# Side-chain substitutions in a nanobody against a Dioscorea protease inhibitor

The target is a WSCI-like subtilisin-chymotrypsin inhibitor from Dioscorea, possibly a single domain of the full protein. The site considered here spans loops and helical segments that mix hydrophobic and charged side chains. The binder is a nanobody (VHH) of 112 residues.

Target sequence: MKQFSEGNSPRMSICQACGRERQCAYSERKEWPELLGVDALEAKATIERTNKWVEVILMPCYSLDASATMNCCCNRVFLFVTDLKNGKVCKVPVVG

Starting binder sequence: EVQLVESGGGLVQAGGSLRLSCVASGIIPSNSELAWYRQPPGNERDWVATIVRRNIVYADSVKGRFTVSRDNAKNTLYLQMNSLEPEDTATYYCWDEERKIWGQGTLVTVSS

Predicted complex (target, then binder):
């Protein structure tokens, strides 16, 4: 993660758009179904260890409406958690 | 194309139980990520629970009182709500992650 602002808005690297077919040009994994319900920090570490291309952005679970309208980024994983510090993952993490 | 319809809401006294249903108008794959959310009056929508295959995660505020299940043959997601409290009063929505669609919601009112 390049940076997460305590001022409530996450800051991320420039979005590497997924393109028209929503394809990312690397072979690293892009989906982590096993992380549902896992502690936020453990899940973040697992994502970072298994995909070196992404920045992990922590988001509250209730913000799913906002994520539905966001662009697709090959260098980003939104990690939805019940609490930004000591929460658990409430949505299967995926690159996008 | 696919629509989600919640039902089973109503007025119930504190301590009571309700079972909500969310019926999909099309086939929902058994590995789909489905969830329940609720929106208390005058507040933002809150996450309640998520189910993917056999894994279920609950918000702390409902753990031990609410149970999610699904019947894949009926394309139906259920929310069994026990030991209801006035703070559970909300419109309950189901969510299909793959299709990015919400149901229309069903109102649950818990009176003291």
């Amino acid at each position: 993660m390049k940076q997460f602002s305590e001022g409530n808005s996450p800051r991320m690297s420039i979005c590497q758009a997924c393109g028209r077919e929503r394809q990312c040009a690397y072979s690293e994994r892009k989906e982590w179904p096993e992380l549902l319900g896992v502690d936020a920090l453990e899940a973040k570490a697992t994502i970072e260890r298994t995909n070196k291309w992404v920045e992990v952005i922590l988001m509250p679970c209730y913000s799913l409406d906002a994520s539905a309208t966001m662009n697709c980024c090959c260098n980003r994983v939104f990690l939805f958690v019940t609490d930004l510090k000591n929460g658990k993952v409430c949505k299967v993490p995926v690159v996008g | 194309e696919v629509q989600l319809v919640e039902s089973g809401g109503g007025l119930v006294q504190a301590g009571g139980s309700l079972r909500l249903s969310c019926v999909a108008s099309g086939i929902i794959p058994s590995n789909s990520e489905l969830a329940w959310y609720r929106q208390p009056p005058g507040n933002e929508r809150d996450w309640v629970a998520t189910i993917v295959r056999r894994n279920i995660v609950y918000a702390d505020s409902v753990k031990g009182r609410f149970t999610v299940s699904r019947d894949n043959a009926k394309n139906t997601l259920y929310l069994q709500m026990n030991s209801l409290e006035p703070e559970d009063t909300a419109t309950y929505y189901c969510w299909d992650e793959e299709r990015k669609i919400w149901g229309q919601g069903t109102l649950v009112t818990v009176s003291s």

Nothing here is measured in an assay: structures and effects on binding are all computed. Numbering runs sequentially along each chain rather than following an antibody scheme, and residues belong to the binder unless marked as the target's. Each step modifies the reference, the best design so far, which is initially the starting nanobody.

Step 1. E33->D in CDR1 is combined with V52->E and V57->P in CDR2. E33 rests against target K91 and V92 and hydrogen-bonds to the latter's backbone, V52 grazes target L36 and V92, and V57 lies on target L36 and G37. With these substitutions, predicted binding weakens. No reliable pose emerges, perhaps because aspartate is too short to keep the hydrogen bond, glutamate brings charge to a nonpolar patch, or proline distorts the backbone.

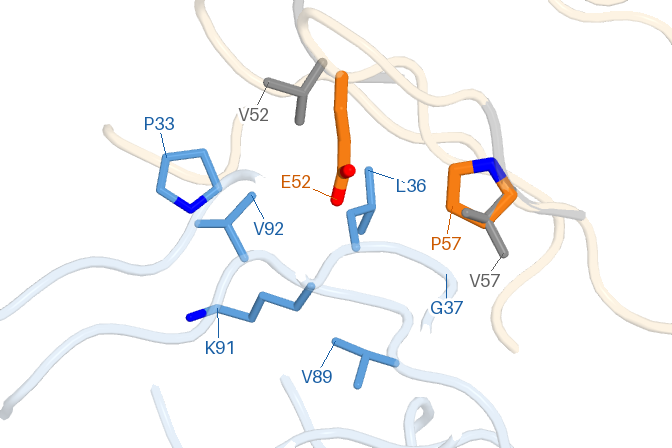
V57->P and V52->E are overlaid on the reference pose near target L36, G37 and V92, with old side chains gray, new ones orange and target residues blue. Throughout, dashed lines are the polar contacts of just the one model drawn; the text follows the consensus of the predictions, so the two can differ.

Step 2. I56->T in CDR2 accompanies E97->Q and K100->Q in CDR3. I56 has no lasting target contact, E97 forms a salt bridge with target K91, and K100 holds a like charge near that lysine. Carrying these substitutions, the binder is predicted to be impaired relative to the reference. Its placement is uncertain; losing the salt bridge may outweigh any relief of repulsion, but the effects cannot be separated.

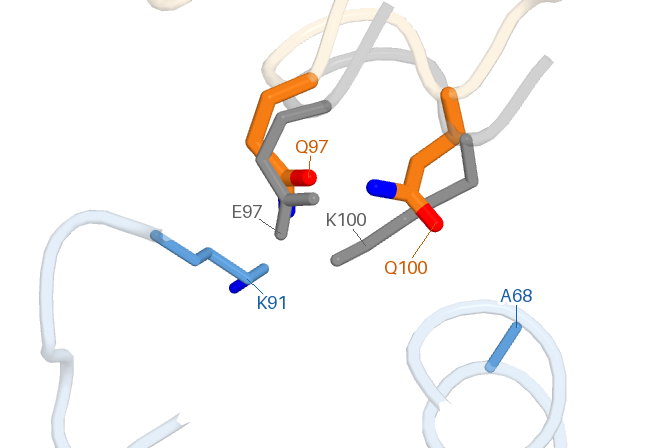
E97->Q and K100->Q are shown with target A68 and K91.

Step 3. T50->Y and V57->S alter two CDR2 residues that lean on target L36. T50 also hydrogen-bonds to the backbone of target C90, and V57 meets target G37. The predicted outcome is a loss of affinity. The complex is poorly defined, plausibly because tyrosine crowds a close backbone contact or serine offers too little nonpolar surface.

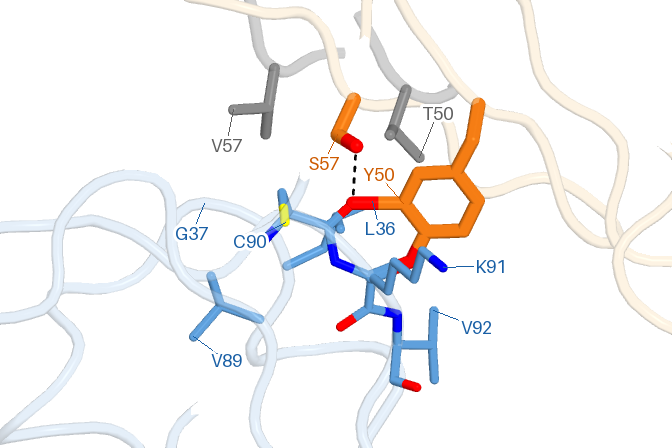
T50->Y and V57->S are shown with target L36, G37 and C90.

Step 4. E33->T and T50->N replace the residues that hydrogen-bond to the backbone at target V92 and C90, respectively. In this step, the pair renders the modelled binder less sticky toward the target. No dependable pose is found. Both replacements are polar, so these backbone bonds may require a particular length and shape as well as polarity.

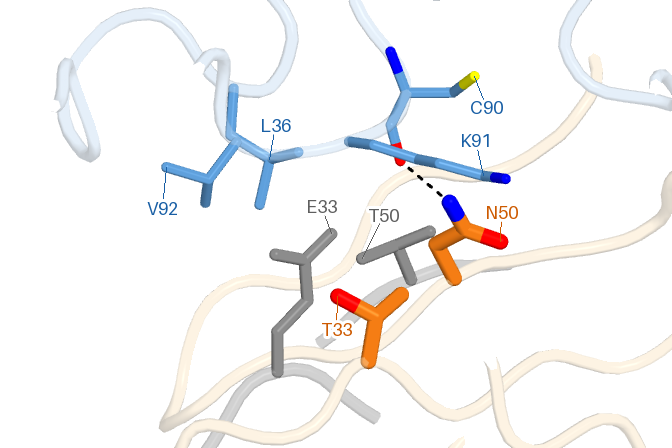
T50->N and E33->T appear beside target L36, C90, K91 and V92.

Step 5. E97->R reverses the charge of the CDR3 residue that lies against target K91 and forms a salt bridge with it. Following this substitution, the binder is expected to bind far more tightly, and it becomes the reference. R97 keeps contact with target K91, forms a salt bridge with target D65 and hydrogen-bonds to the backbone of target V92. Framework Y37 gains a hydrogen bond to target K91, and V57 reaches target C90. Arginine's reach probably lets it tie the helix and loop of the site together, more than repaying the lost ion pair.

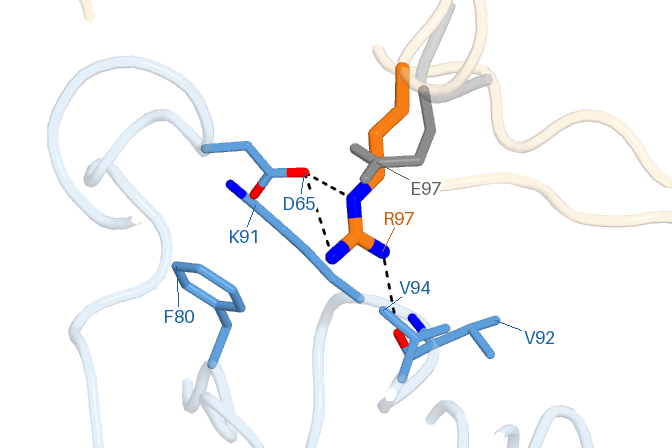
E97->R is shown with target D65, K91 and V92.

Step 6. V52->S changes a CDR2 valine that, in the new reference, sits firmly against target L36 and V92. With this substitution, computed binding weakens sharply. The variant has no well-defined pose, which suggests that the arrangement adopted with R97 depends on this hydrophobic support.

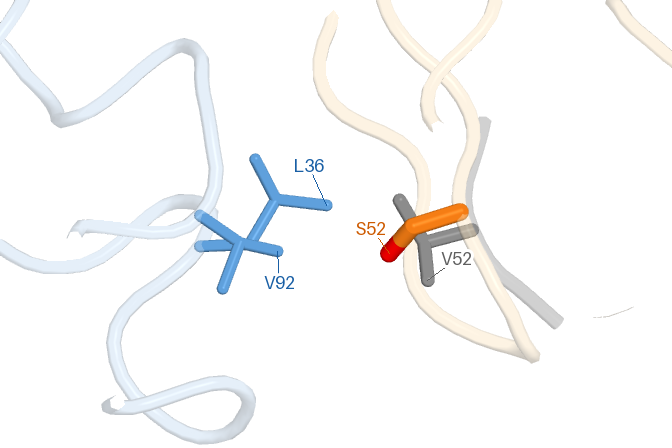
V52->S is shown with target L36 and V92.

Step 7. V57->Y enlarges the CDR2 residue lying against target L36, G37 and C90. Carrying tyrosine, the binder is predicted to be greatly impaired relative to the reference. It cannot be placed with confidence, possibly because the ring finds too little room so close to the target loop.

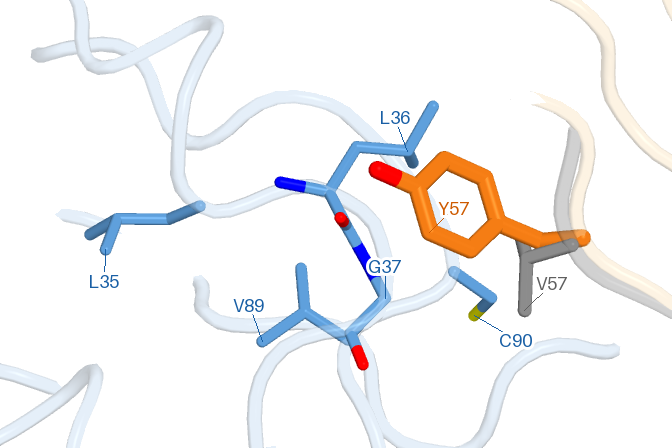
V57->Y is overlaid on the reference pose beside target L36, G37 and C90.

Step 8. E33->D and R97->W change two residues that each touch target K91 and hydrogen-bond to the backbone of target V92; R97 also pairs with target D65. The predicted outcome is a large loss of affinity. No convincing complex forms in the model. Tryptophan cannot supply the salt bridge and aspartate may fall short of the backbone, so either could be responsible.

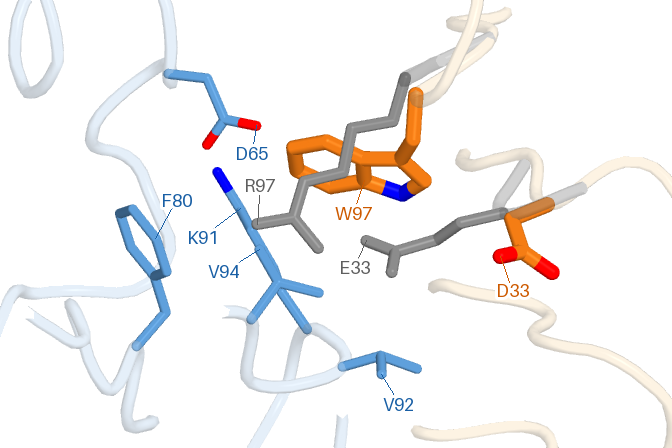
R97->W and E33->D are overlaid on the reference pose near target D65, K91 and V92.

Step 9. W95->V shrinks a CDR3 residue with no persistent target contact. This substitution renders the modelled binder much less sticky. V95 brushes target L64. Y37 trades its hydrogen bond to target K91 for one to the backbone of target C61, while R97 moves its backbone bond from target V92 to C90 and meets target L64. The tryptophan may position these side chains indirectly, although the contacts alone do not explain so large a loss.

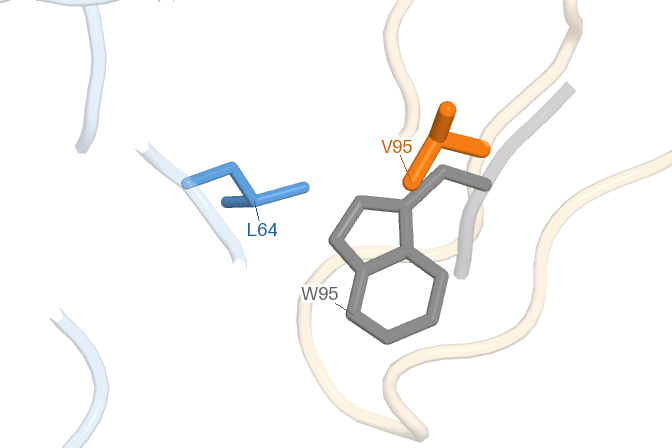
W95->V is shown with target L64.

Step 10. V52->S is paired with R97->A. V52 rests on target L36 and V92, while R97 engages target D65, K91 and the V92 backbone. Following these substitutions, the binder is expected to bind about as tightly as the reference, which is retained. Both small residues only graze the target, and the pose shifts. R54 now meets target P33, K100 target A68 and W102 target D65, while Y37 releases target K91 and V57 leaves target C90. Since V52->S alone is so costly in step 6, removing the arginine seems to permit a pose that tolerates serine.

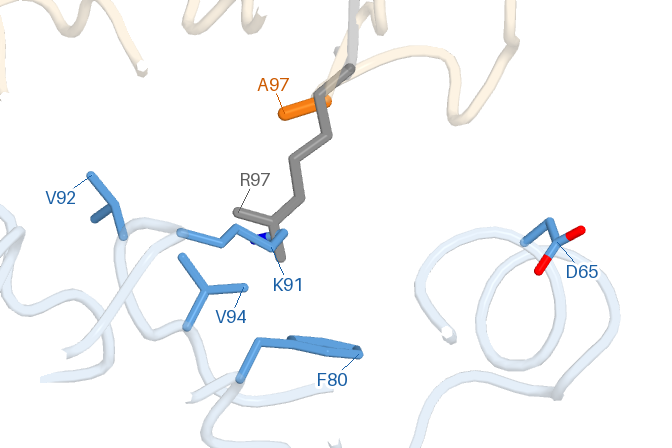
R97->A is shown with target D65, K91 and V92.

Step 11. V57->W puts the largest side chain where valine adjoins target L36, G37 and C90. With tryptophan, predicted binding weakens greatly. The pose is unresolved, as it is with tyrosine, strengthening the inference that this position has little room for an aromatic ring.

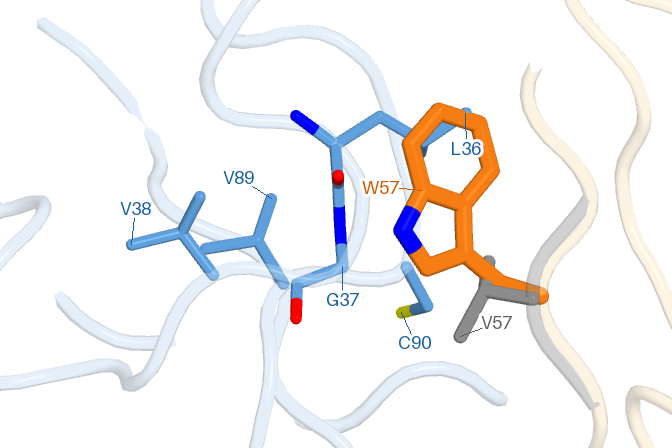
V57->W is overlaid on the reference pose beside target L36, G37 and C90.

Step 12. V52->S, W95->V and K100->F are made together. V52 contacts target L36 and V92, whereas neither W95 nor K100 steadily touches the target in this reference. Carrying all three, the binder is severely impaired in computed binding. No trustworthy pose results. The first two substitutions are each damaging alongside R97, so the result says little about phenylalanine.

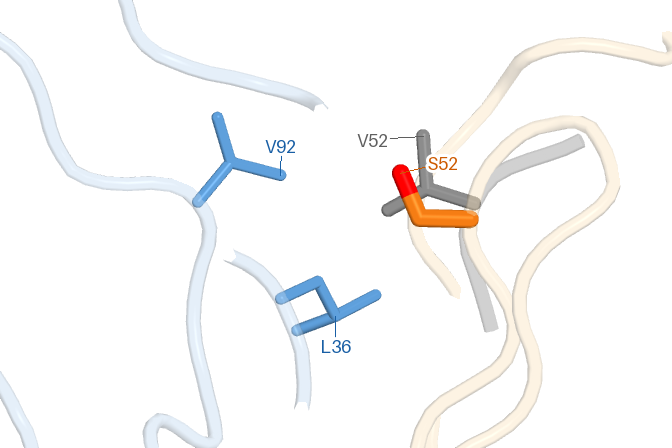
The V52->S substitution of this variant appears beside target L36 and V92.

Step 13. N55->Y changes a CDR2 residue that only skims target P33 and L36. The predicted outcome is a large loss of affinity. The binder finds no settled position, which such light contacts do not readily explain. Asparagine may support a turn conformation that tyrosine disfavors.

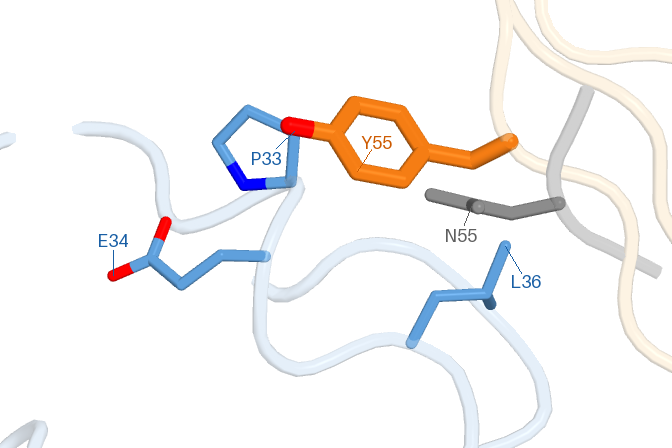
N55->Y is shown with target P33, E34 and L36.

Step 14. V52->S, W95->V and R97->A are combined. V52 lies on target L36 and V92, W95 has no stable target partner, and R97 links target D65, K91 and V92. Together the substitutions render the modelled binder stickier, and all three pass into the new reference. The pose shifts: A97 rests on target K91, while S52 and V95 make only glancing contact. Framework R45 takes over the salt bridge to target D65, and Y37 settles against target C61 and hydrogen-bonds to its backbone. Y37 gives up its bond to target K91, V57 leaves target C90, and W102 leaves target L64. Only W95->V distinguishes this variant from step 10, so the substitution that harms in step 9 helps here, perhaps by making room for the framework to approach.

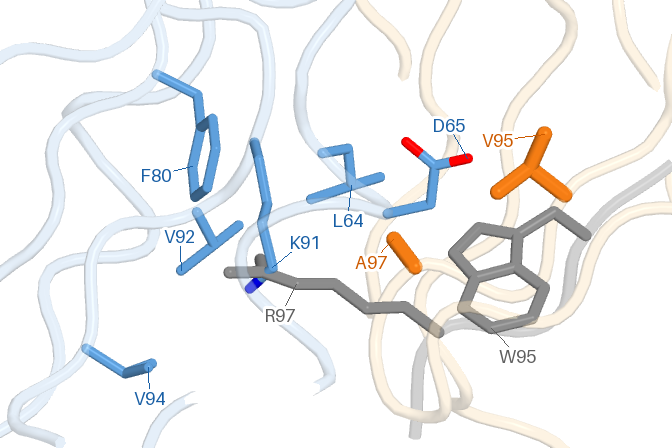
R97->A and W95->V are shown with target L64, D65, K91 and V92.

Step 15. A97->Q and K100->F alter CDR3. In this reference, A97 touches target K91, and K100 lies along target L64 and A68 with a hydrogen bond to target S67. Following both substitutions, the binder is expected to bind more tightly, and it becomes the reference. Q97 fits against target L64 and K91 and hydrogen-bonds to the backbone of target C90, while F100 covers target L64, A68 and K91. These gains apparently outweigh the loss of Y37's bond and W47's contact with target C61, and of V57's contact with target G37. Neither substitution can be credited alone, and both residues also occur in weaker variants (steps 2 and 12), so context probably matters.

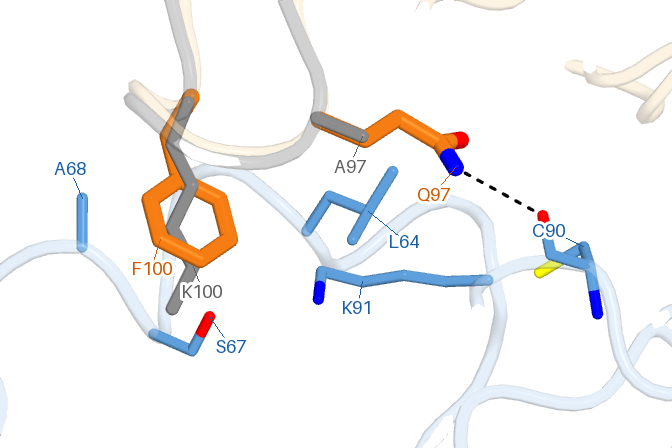
K100->F and A97->Q are shown with target L64, S67, A68, C90 and K91.

Step 16. E33->I, S52->Y and R53->K span CDR1 and CDR2. E33 contacts target K91 and bonds to the backbone of target V92, S52 lightly touches target L36 and V92, and R53 forms a salt bridge with target E31. With these substitutions, predicted binding weakens drastically. No clear pose remains. Isoleucine's side chain cannot hydrogen-bond, tyrosine may crowd the interface, and lysine keeps the charge with less reach; any of these could contribute.

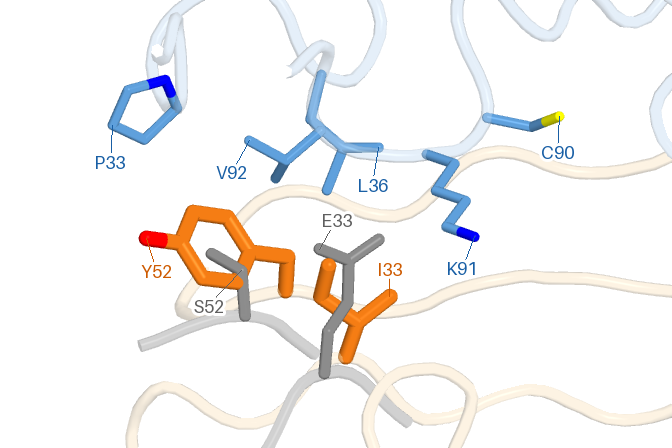
E33->I and S52->Y are shown with target L36, K91 and V92.

Step 17. Q97->W and F100->M replace residues that both press against target L64 and K91. Q97 also bonds to the backbone of target C90, and F100 reaches target A68. Carrying this pair, the binder is predicted to be strongly impaired relative to the reference. W97 keeps the packing but lacks the hydrogen bond, and M100 merely brushes target D65, A66 and T69. Y37 regains its bond to target C61 and V57 its contact with target G37, apparently too little to offset the looser fit of CDR3.

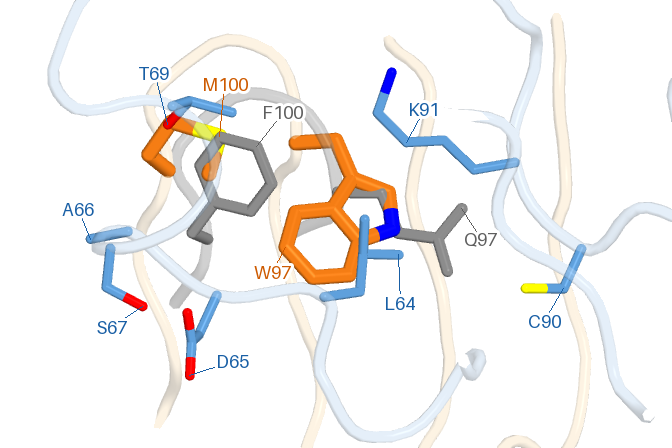
F100->M and Q97->W are shown with target L64, D65, C90 and K91.

The best design overall is that of step 15, which is predicted to bind far better than the starting nanobody and has a confidently modelled interface. Its net substitutions are V52->S, W95->V, E97->Q and K100->F.

Final binder sequence: EVQLVESGGGLVQAGGSLRLSCVASGIIPSNSELAWYRQPPGNERDWVATISRRNIVYADSVKGRFTVSRDNAKNTLYLQMNSLEPEDTATYYCVDQERFIWGQGTLVTVSS

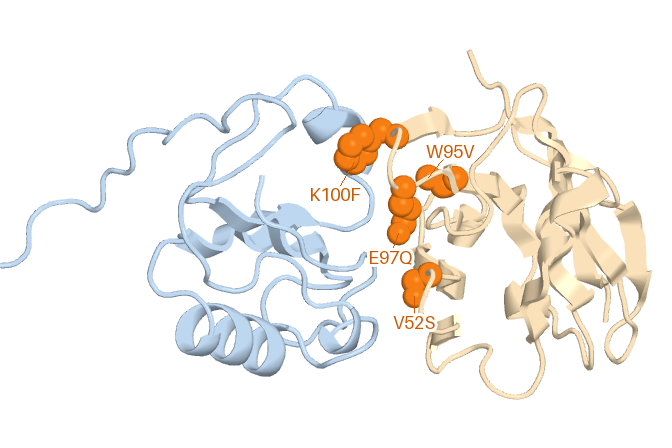
The final complex is shown with the target pale blue, the binder pale orange and the side chains that differ from the start as orange spheres.

Against this target, the predictions favor polar side chains that reach the backbone of the target loop from C90 to V92: glutamate at binder position 33, threonine at 50 and glutamine at 97. Around these they favor nonpolar cover, with F100 over target L64, A68 and K91, a compact valine at 57 against target L36, and the framework aromatics Y37 on target C61 and W47 on target T82 and C90. Arginines at 45, 53 and 54 pair with target D65, E31 and E34, respectively, although none is tested in isolation.

The predictions disfavor aromatic rings at 55 and 57, and every combination tried that replaces E33 or T50 or puts tryptophan at 97. Positions 52, 95 and 97 are best chosen as a set. With arginine at 97, predicted binding relies on keeping V52 and W95, whereas the smaller serine and valine are favored together once alanine or glutamine takes the arginine's place.